The target was the probable transcriptional regulatory protein YehT, from bacteria: MSMLTALIADDERLMREQLRAALERVWPELEIVAEARDGGQAVELARAYRPDLAFLDITMPVQSGIAAAMELDGLCPVVFVTAYDQYAIQAFEEGAIDYLLKPVEDDRLARTRQRWQQRAPEAAAPTGSPRCGS

The starting design was a 66-residue minibinder: MSEEFELVERLAERGGDRRQLAFLFLHAATLEAMVERGDDPEKIEHMRREFYRAVRRMERELEAAQ

A model of the two together, with the target as the first chain:
Amino acid sequence: MSMLTALIADDERLMREQLRAALERVWPELEIVAEARDGGQAVELARAYRPDLAFLDITMPVQSGIAAAMELDGLCPVVFVTAYDQYAIQAFEEGAIDYLLKPVEDDRLARTRQRWQQRAPEAAAPTGSPRCGS
Amino acid sequence: MSEEFELVERLAERGGDRRQLAFLFLHAATLEAMVERGDDPEKIEHMRREFYRAVRRMERELEAAQ
């Protein structure tokens, strides 16, 4: 059974709906357990639900997605969702699992799934090894 | 173009944490893109405040480690 969970955070409902639909098509074993409208909610919900990863819009009110990611560092891996060209961001790829450009396309999201699977081989082989929150 | 990128570079030269530096660089790049697009000035100001807050936090951590 799927044990993978995610949080999504974006202040725009339409954007959250589009991401959820894409995840259902591309990554059906990933269950969305929480939705946040700002970075503060994202941090609170991530601490409460302890999802396997979080999709964070970068520009959110109250607290930005980047500020939220900095607070979640070491607790919850992050995929950023952005409207901005990430050309320069590729030089510092160590900060997040992936950076997705809006609108999120299925091919790009499938690559995110592959990156997550390669980063955490225990998730690709569910028998034999105990799961931890790492 | 921006003083924000220069600040991130100086923190990188001082040996700042690689993950935190990547977040700061992303923040600076986002600010530049927001200005170039002509985004809402209130949103830009909010992001700028978040960036400088994060820089000062990292500066304090680097000073404490030295």

The site centred on a hydrophobic surface formed by the target's Ile58, Ile66, Ala69, Met70 and Phe80. The binder's second helix lay across it, running from the target's acidic Asp73 and Glu94 to its Tyr84, while the third helix met the target loop carrying Val62 and Ser64. All structures and binding outcomes here were computed predictions, not measurements. Each candidate was made from the parent sequence, meaning the best design at that point.

The first candidate combined Arg19→Asp, Ala22→Gly and Leu26→Phe. Arg19, in the loop before the second helix, had formed a salt bridge with the target's Asp73. Within the helix, Ala22 had touched target Phe92, and Leu26 had nestled among target Ile58, Ile66, Phe80, Ile89 and Tyr99. This binder was predicted to bind more weakly than the parent sequence. Phe26 kept much of the packing, but Gly22 lost contact and Asp19 put a negative charge beside Asp73. Repulsion probably contributed, though the edits were not separated.

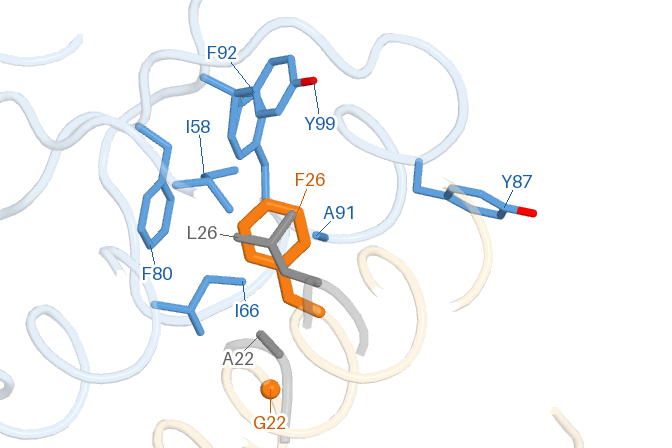
Leu26→Phe and Ala22→Gly near target Ile58, Phe80, Phe92 and Tyr99, with old side chains gray, new ones orange and target residues blue. The close-ups each come from a single predicted structure, whose polar contacts are dashed; a bond that most other predictions lack is treated as absent in the text.

Phe23→Lys replaced a second-helix ring that rested against the target's Ala69, Met70, Asp73, Phe80 and Gly95. The binder with this edit was predicted to underperform the parent sequence. Lys23 kept several hydrophobic neighbours and paired with Asp73, but the binder's Gln20 lost its hydrogen bond to that aspartate. The salt bridge apparently did not repay the cost of putting a charge in so nonpolar a spot.

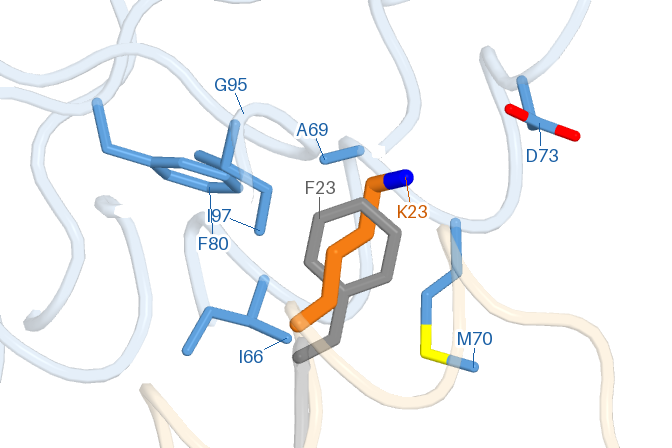
Phe23→Lys among target Ala69, Met70, Asp73, Phe80 and Ile97.

Arg18→Tyr changed a binder loop residue that formed a salt bridge with the target's Glu94. It was expected to leave affinity about intact, and was not kept. Tyr18 found no lasting partner, suggesting that this peripheral ion pair had been worth little.

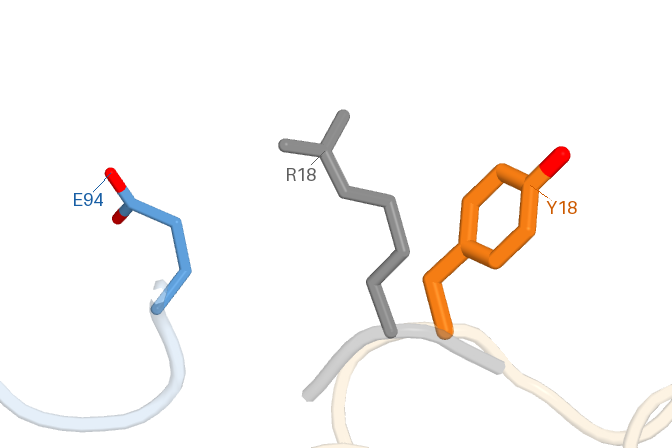
Arg18→Tyr beside target Glu94.

Leu21→Ile, Phe23→Asn and Phe25→Gly came together in the second helix, and of the old residues only Phe23 had steadily engaged the target. The modelled effect on binding was detrimental. Asn23 reached only target Met70, while the other two positions still made no regular contact. Lost packing at 23 was the likeliest cause, although glycine could also have loosened the helix.

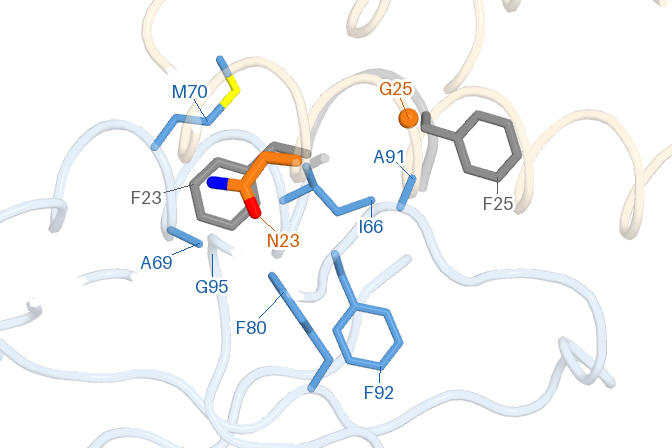
Phe23→Asn and Phe25→Gly with target Met70, Phe80, Ala91 and Phe92.

The next candidate carried Phe23→His at the hydrophobic centre, along with Arg37→Tyr and Glu50→Thr. Arg37, late in the second helix, had leaned on the target's Tyr84, and Glu50, in the third, had only grazed target Val62, Gln63, Ser64 and Ala67. With these in place, the binder was predicted to fall far below the parent sequence. No reliable binding arrangement emerged, so contacts could not apportion the loss.

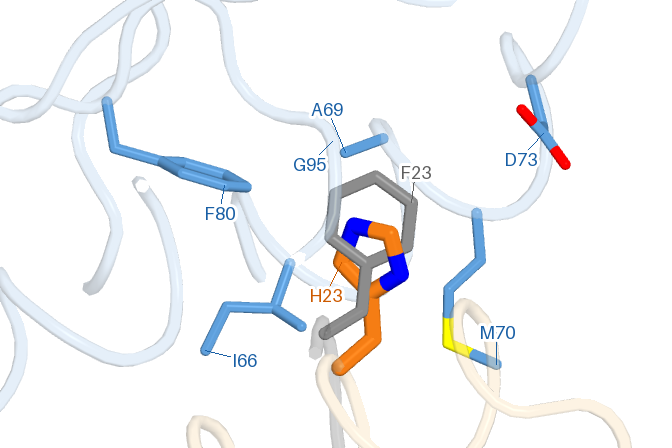
The Phe23→His site with target Ala69, Met70, Asp73 and Phe80.

Phe23→His was then evaluated alone, replacing the ring beside target Met70 and Phe80. This binder was computed to bind more weakly than the parent sequence. His23 touched target Ala69, Phe80 and Ile97, but both it and the binder's Leu24 were out of contact with Met70. Being aromatic seemed insufficient here, as histidine is smaller and more polar than phenylalanine.

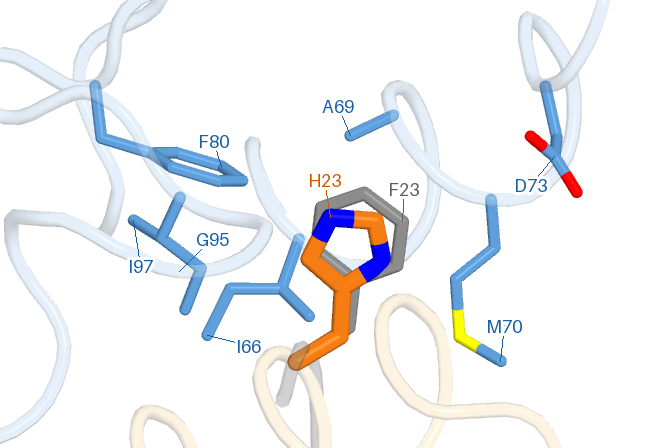
Phe23→His among target Ala69, Met70, Phe80 and Ile97.

Gln20→Ile altered the start of the second helix, where glutamine lay against target Met70 and hydrogen-bonded to Asp73. The binder with this edit roughly matched the parent sequence in predicted binding, and the starting design stayed in place. Ile20 kept the Met70 contact without the hydrogen bond, so that bond was perhaps dispensable, or offset by the greasier side chain.

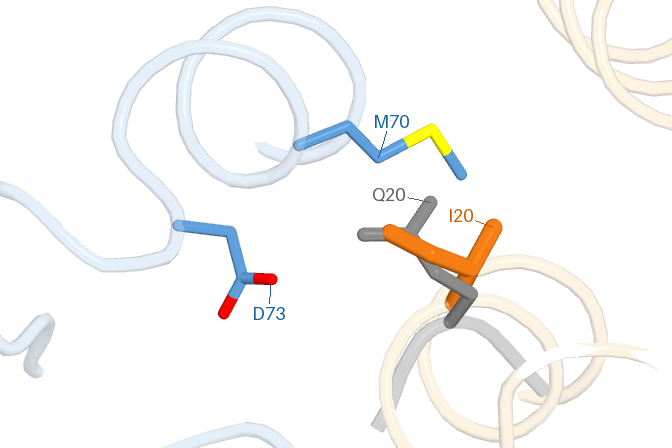
Gln20→Ile beside target Met70 and Asp73.

His27→Val, His46→Tyr and Glu50→Thr spanned both contacting helices. His27 had touched the target's Ile66, His46 its Val62, and Glu50 had skimmed the loop around its Ser64. These edits were expected to lower affinity greatly. The binder could not be placed with confidence, leaving no contacts to interpret. Glu50→Thr had now featured in both large losses, which was suggestive but not proof.

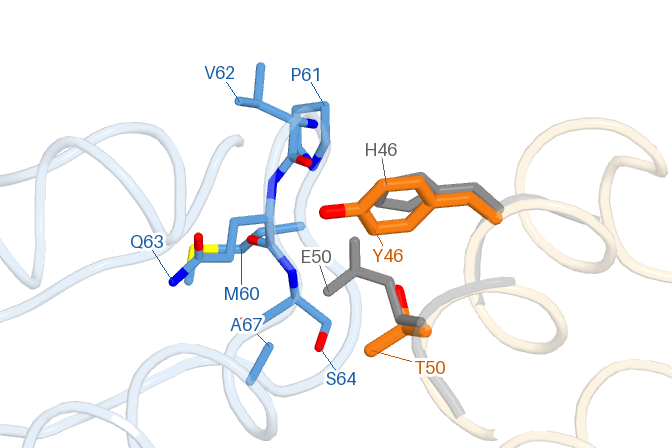
His46→Tyr and Glu50→Thr, laid onto the parent sequence's pose, near target Val62, Gln63, Ser64 and Ala67.

His46→Phe changed only the third-helix residue resting on target Val62. Its predicted effect on binding was favorable, and this candidate became the parent sequence. Phe46 spread across the target's Pro61, Val62 and Gln63. A somewhat larger, nonpolar ring probably covered the proline and valine of this loop better than an imidazole could.

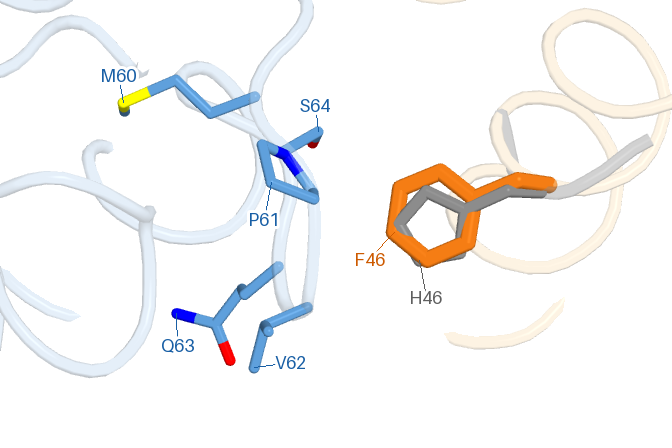
His46→Phe against the target loop from Met60 to Ser64.

Leu24→Phe, His27→Thr and Arg37→Lys followed, all in the second helix. Leu24 had contacted target Met70 and His27 target Ile66, while Arg37 now hydrogen-bonded to the backbone of target Ala83 besides touching Tyr84. With these edits, the binder was predicted to underperform the parent sequence. Phe24 and Thr27 kept their partners, but Lys37 disengaged and the binder's Gln20 lost its hold on Met70 and Asp73. Losses at both ends of the helix may have outweighed a new hydrogen bond from Glu50 to target Ser64.

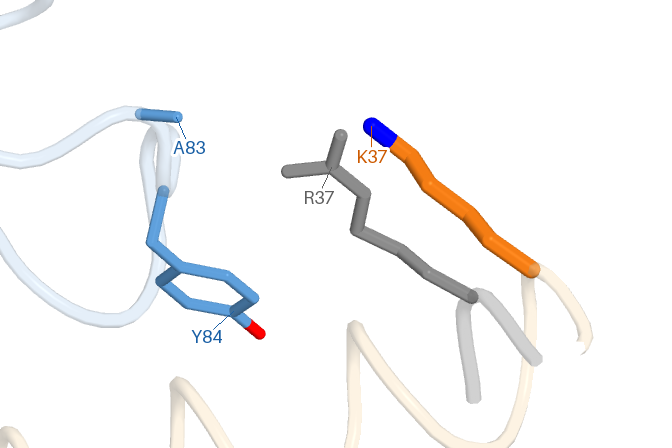
Arg37→Lys near target Ala83 and Tyr84.

Ala22→Pro, His27→Tyr and Arg37→Gln were evaluated along the same helix. In the parent sequence, Ala22 touched the target's Glu94, His27 its Ile66, and Arg37 its Ala83 and Tyr84. This binder was predicted to bind far more strongly, and all three edits were carried forward with Phe46. Tyr27 lay against target Ile66 and Met70 and hydrogen-bonded to the backbone of Ala67. Pro22 made only glancing contact, Gln37 stayed on Tyr84, and the binder's Glu50 gained a hydrogen bond to target Ser64. Tyrosine, with a ring for packing and a hydroxyl that reaches farther than histidine can, offered the most plausible explanation, but no candidate isolated it.

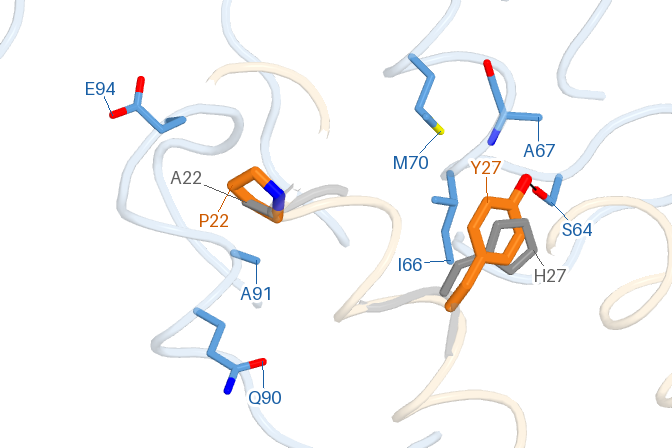
His27→Tyr and Ala22→Pro with target Ile66, Ala67, Met70, Ala91 and Glu94.

Gln37→Leu replaced the newly installed residue lying on target Tyr84. The binder with leucine was modelled as weaker than the parent sequence. Leu37 still touched Tyr84, so the contacts did not explain the drop.

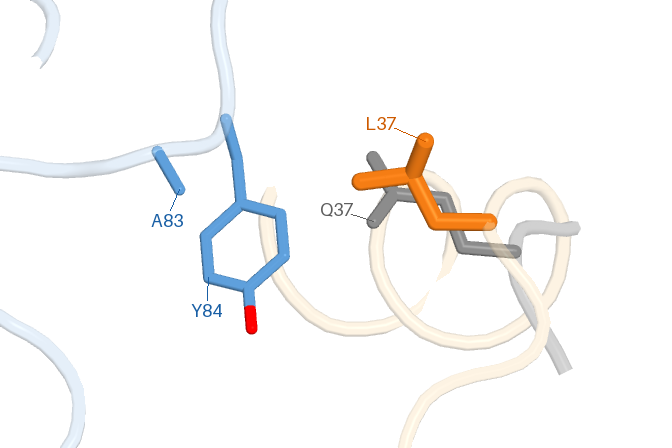
Gln37→Leu near target Ala83 and Tyr84.

Arg18→Lys kept the positive charge on a loop residue that by now only brushed target Glu94. It was expected to leave affinity essentially unchanged, and was not adopted. Lys18 made no persistent contact, consistent with the tyrosine result in placing this position at the margin of the interface.

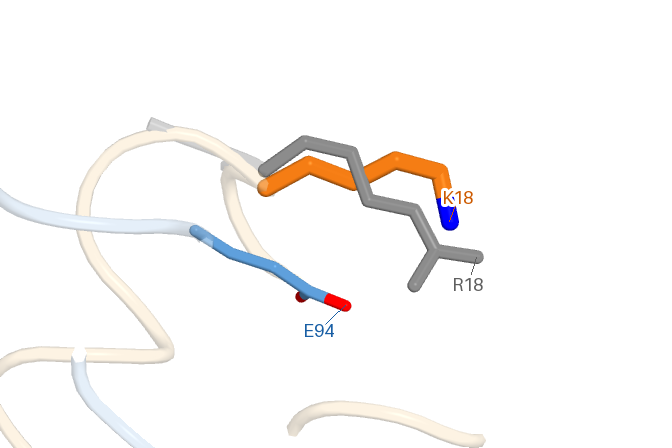
Arg18→Lys beside target Glu94.

Ala29→Lys, Phe46→Tyr and Glu50→Ile came next. Ala29, in the second helix, had sat against the target's Tyr87, Phe46 had touched its Val62, and Glu50 had hydrogen-bonded to both the backbone and side chain of its Ser64. The computed effect on binding was severely detrimental. There was no trustworthy model of the complex. Isoleucine could not have supplied those hydrogen bonds, and lysine might have crowded Tyr87, but the shares of the three edits were unknown.

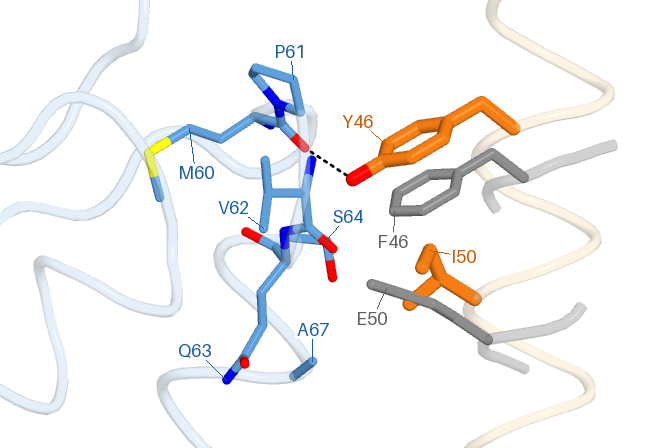
The Phe46→Tyr and Glu50→Ile sites with target Pro61, Val62, Ser64 and Ala67.

Glu50→Phe, on its own, exchanged the carboxylate bonded to target Ser64 for an aromatic ring. With it in place, the binder was predicted to do far worse than the parent sequence. Again its position on the target was uncertain, but this time one edit had sufficed. The loop probably needed a hydrogen-bond acceptor here, which a phenyl ring could not provide.

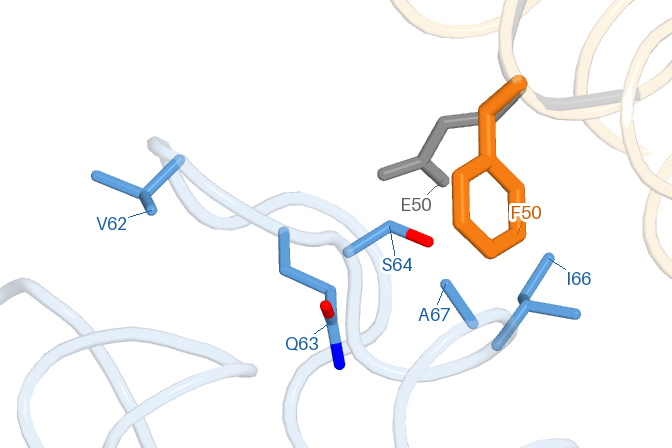
Glu50→Phe, laid onto the parent sequence's pose, near target Val62, Gln63, Ser64 and Ala67.

Pro22→Arg was evaluated early in the second helix, where proline lightly touched target Ala91 and Glu94. This binder was predicted to bind about as strongly as the parent sequence, so proline stayed. Arg22 only skirted target Phe92 and Glu94, forming no salt bridge. That such different side chains fared alike suggested that proline was not essential to the earlier gain.

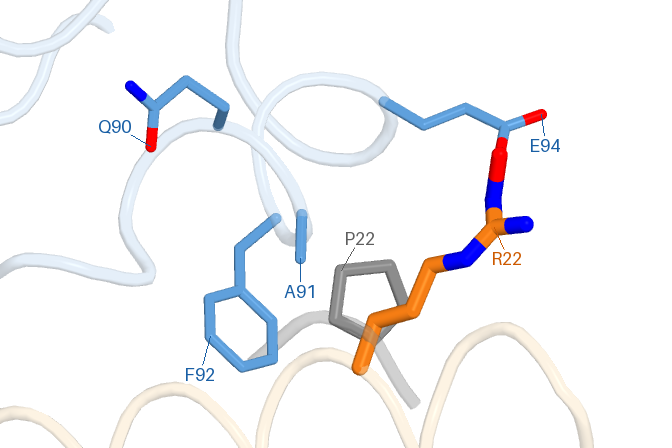
Pro22→Arg near target Gln90, Ala91, Phe92 and Glu94.

Glu50→Arg reversed the charge of the third-helix residue holding target Ser64. The binder with this edit was predicted to underperform the parent sequence by a wide margin. Arg50 bonded to the backbone of target Val62 instead, and the binder's Tyr27 lost its hydrogen bond to target Ala67. Polarity alone was evidently not enough, and the reach and acceptor oxygens of glutamate seemed to matter.

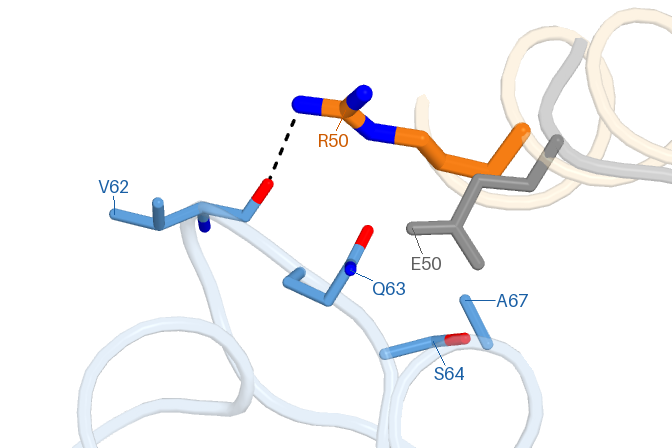
Glu50→Arg beside target Val62, Gln63, Ser64 and Ala67.

Phe5→Trp, Arg19→Pro and Phe23→Met were made together. Phe5, in the first helix, had no stable target contact, Arg19 paired with target Asp73, and Phe23 lay among target Ile66, Ala69, Met70, Phe80 and Gly95. The edits were expected to lower affinity. Neither Trp5 nor Pro19 engaged the target, Met23 no longer reached Ala69, and the binder's Gln20 lost its bond to Asp73. Either the abandoned aspartate or the less complete packing could have been responsible.

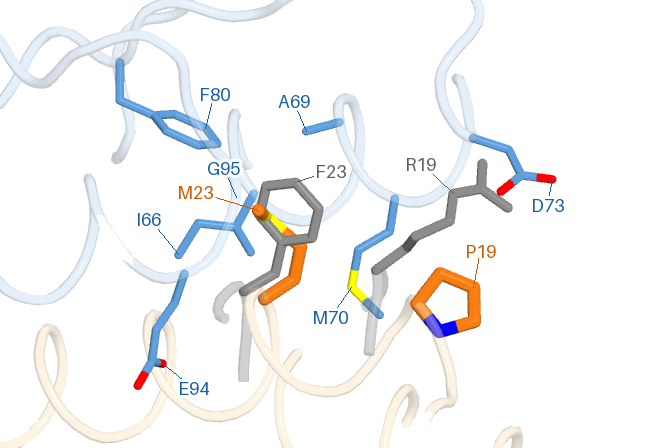
Phe23→Met and Arg19→Pro with target Ala69, Met70, Asp73 and Phe80.

The best design overall, predicted to bind far better than the start, carried Ala22→Pro, His27→Tyr, Arg37→Gln and His46→Phe: MSEEFELVERLAERGGDRRQLPFLFLYAATLEAMVEQGDDPEKIEFMRREFYRAVRRMERELEAAQ

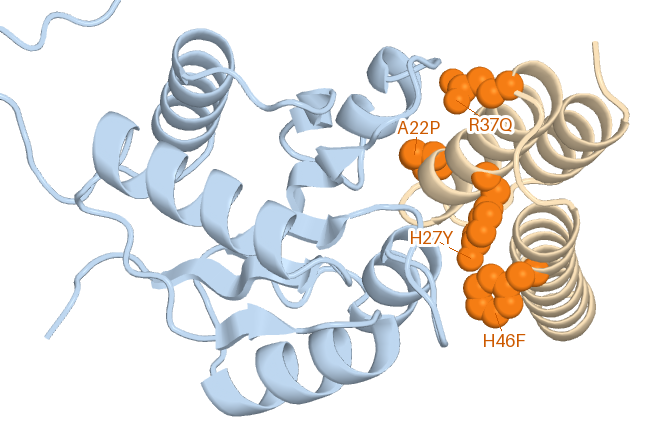
The whole final complex, with the target pale blue, the binder pale orange and the side chains that differ from the start as orange spheres.

Taken together, the predictions favored a binder whose second helix covered the target's Ile66, Met70 and Phe80 with a hydrophobic face of Phe23, Leu24, Leu26 and Tyr27. Position 23 called for a large nonpolar ring, since every candidate that replaced it did worse. Tyrosine at 27 added a backbone hydrogen bond, though its benefit was seen only alongside other edits. On the third helix, the predictions favored phenylalanine at 46 over target Val62 and glutamate at 50 facing target Ser64. At the ends of the site, glutamine was preferred to leucine at binder position 37, and Arg19 looked worth keeping opposite target Asp73, although it was never changed alone. Binder positions 18, 20 and 22 tolerated the single edits tried. The changes to avoid were polar or charged residues at 23, probably an acid at 19, and above all replacing Glu50, which always came with a large predicted loss of binding.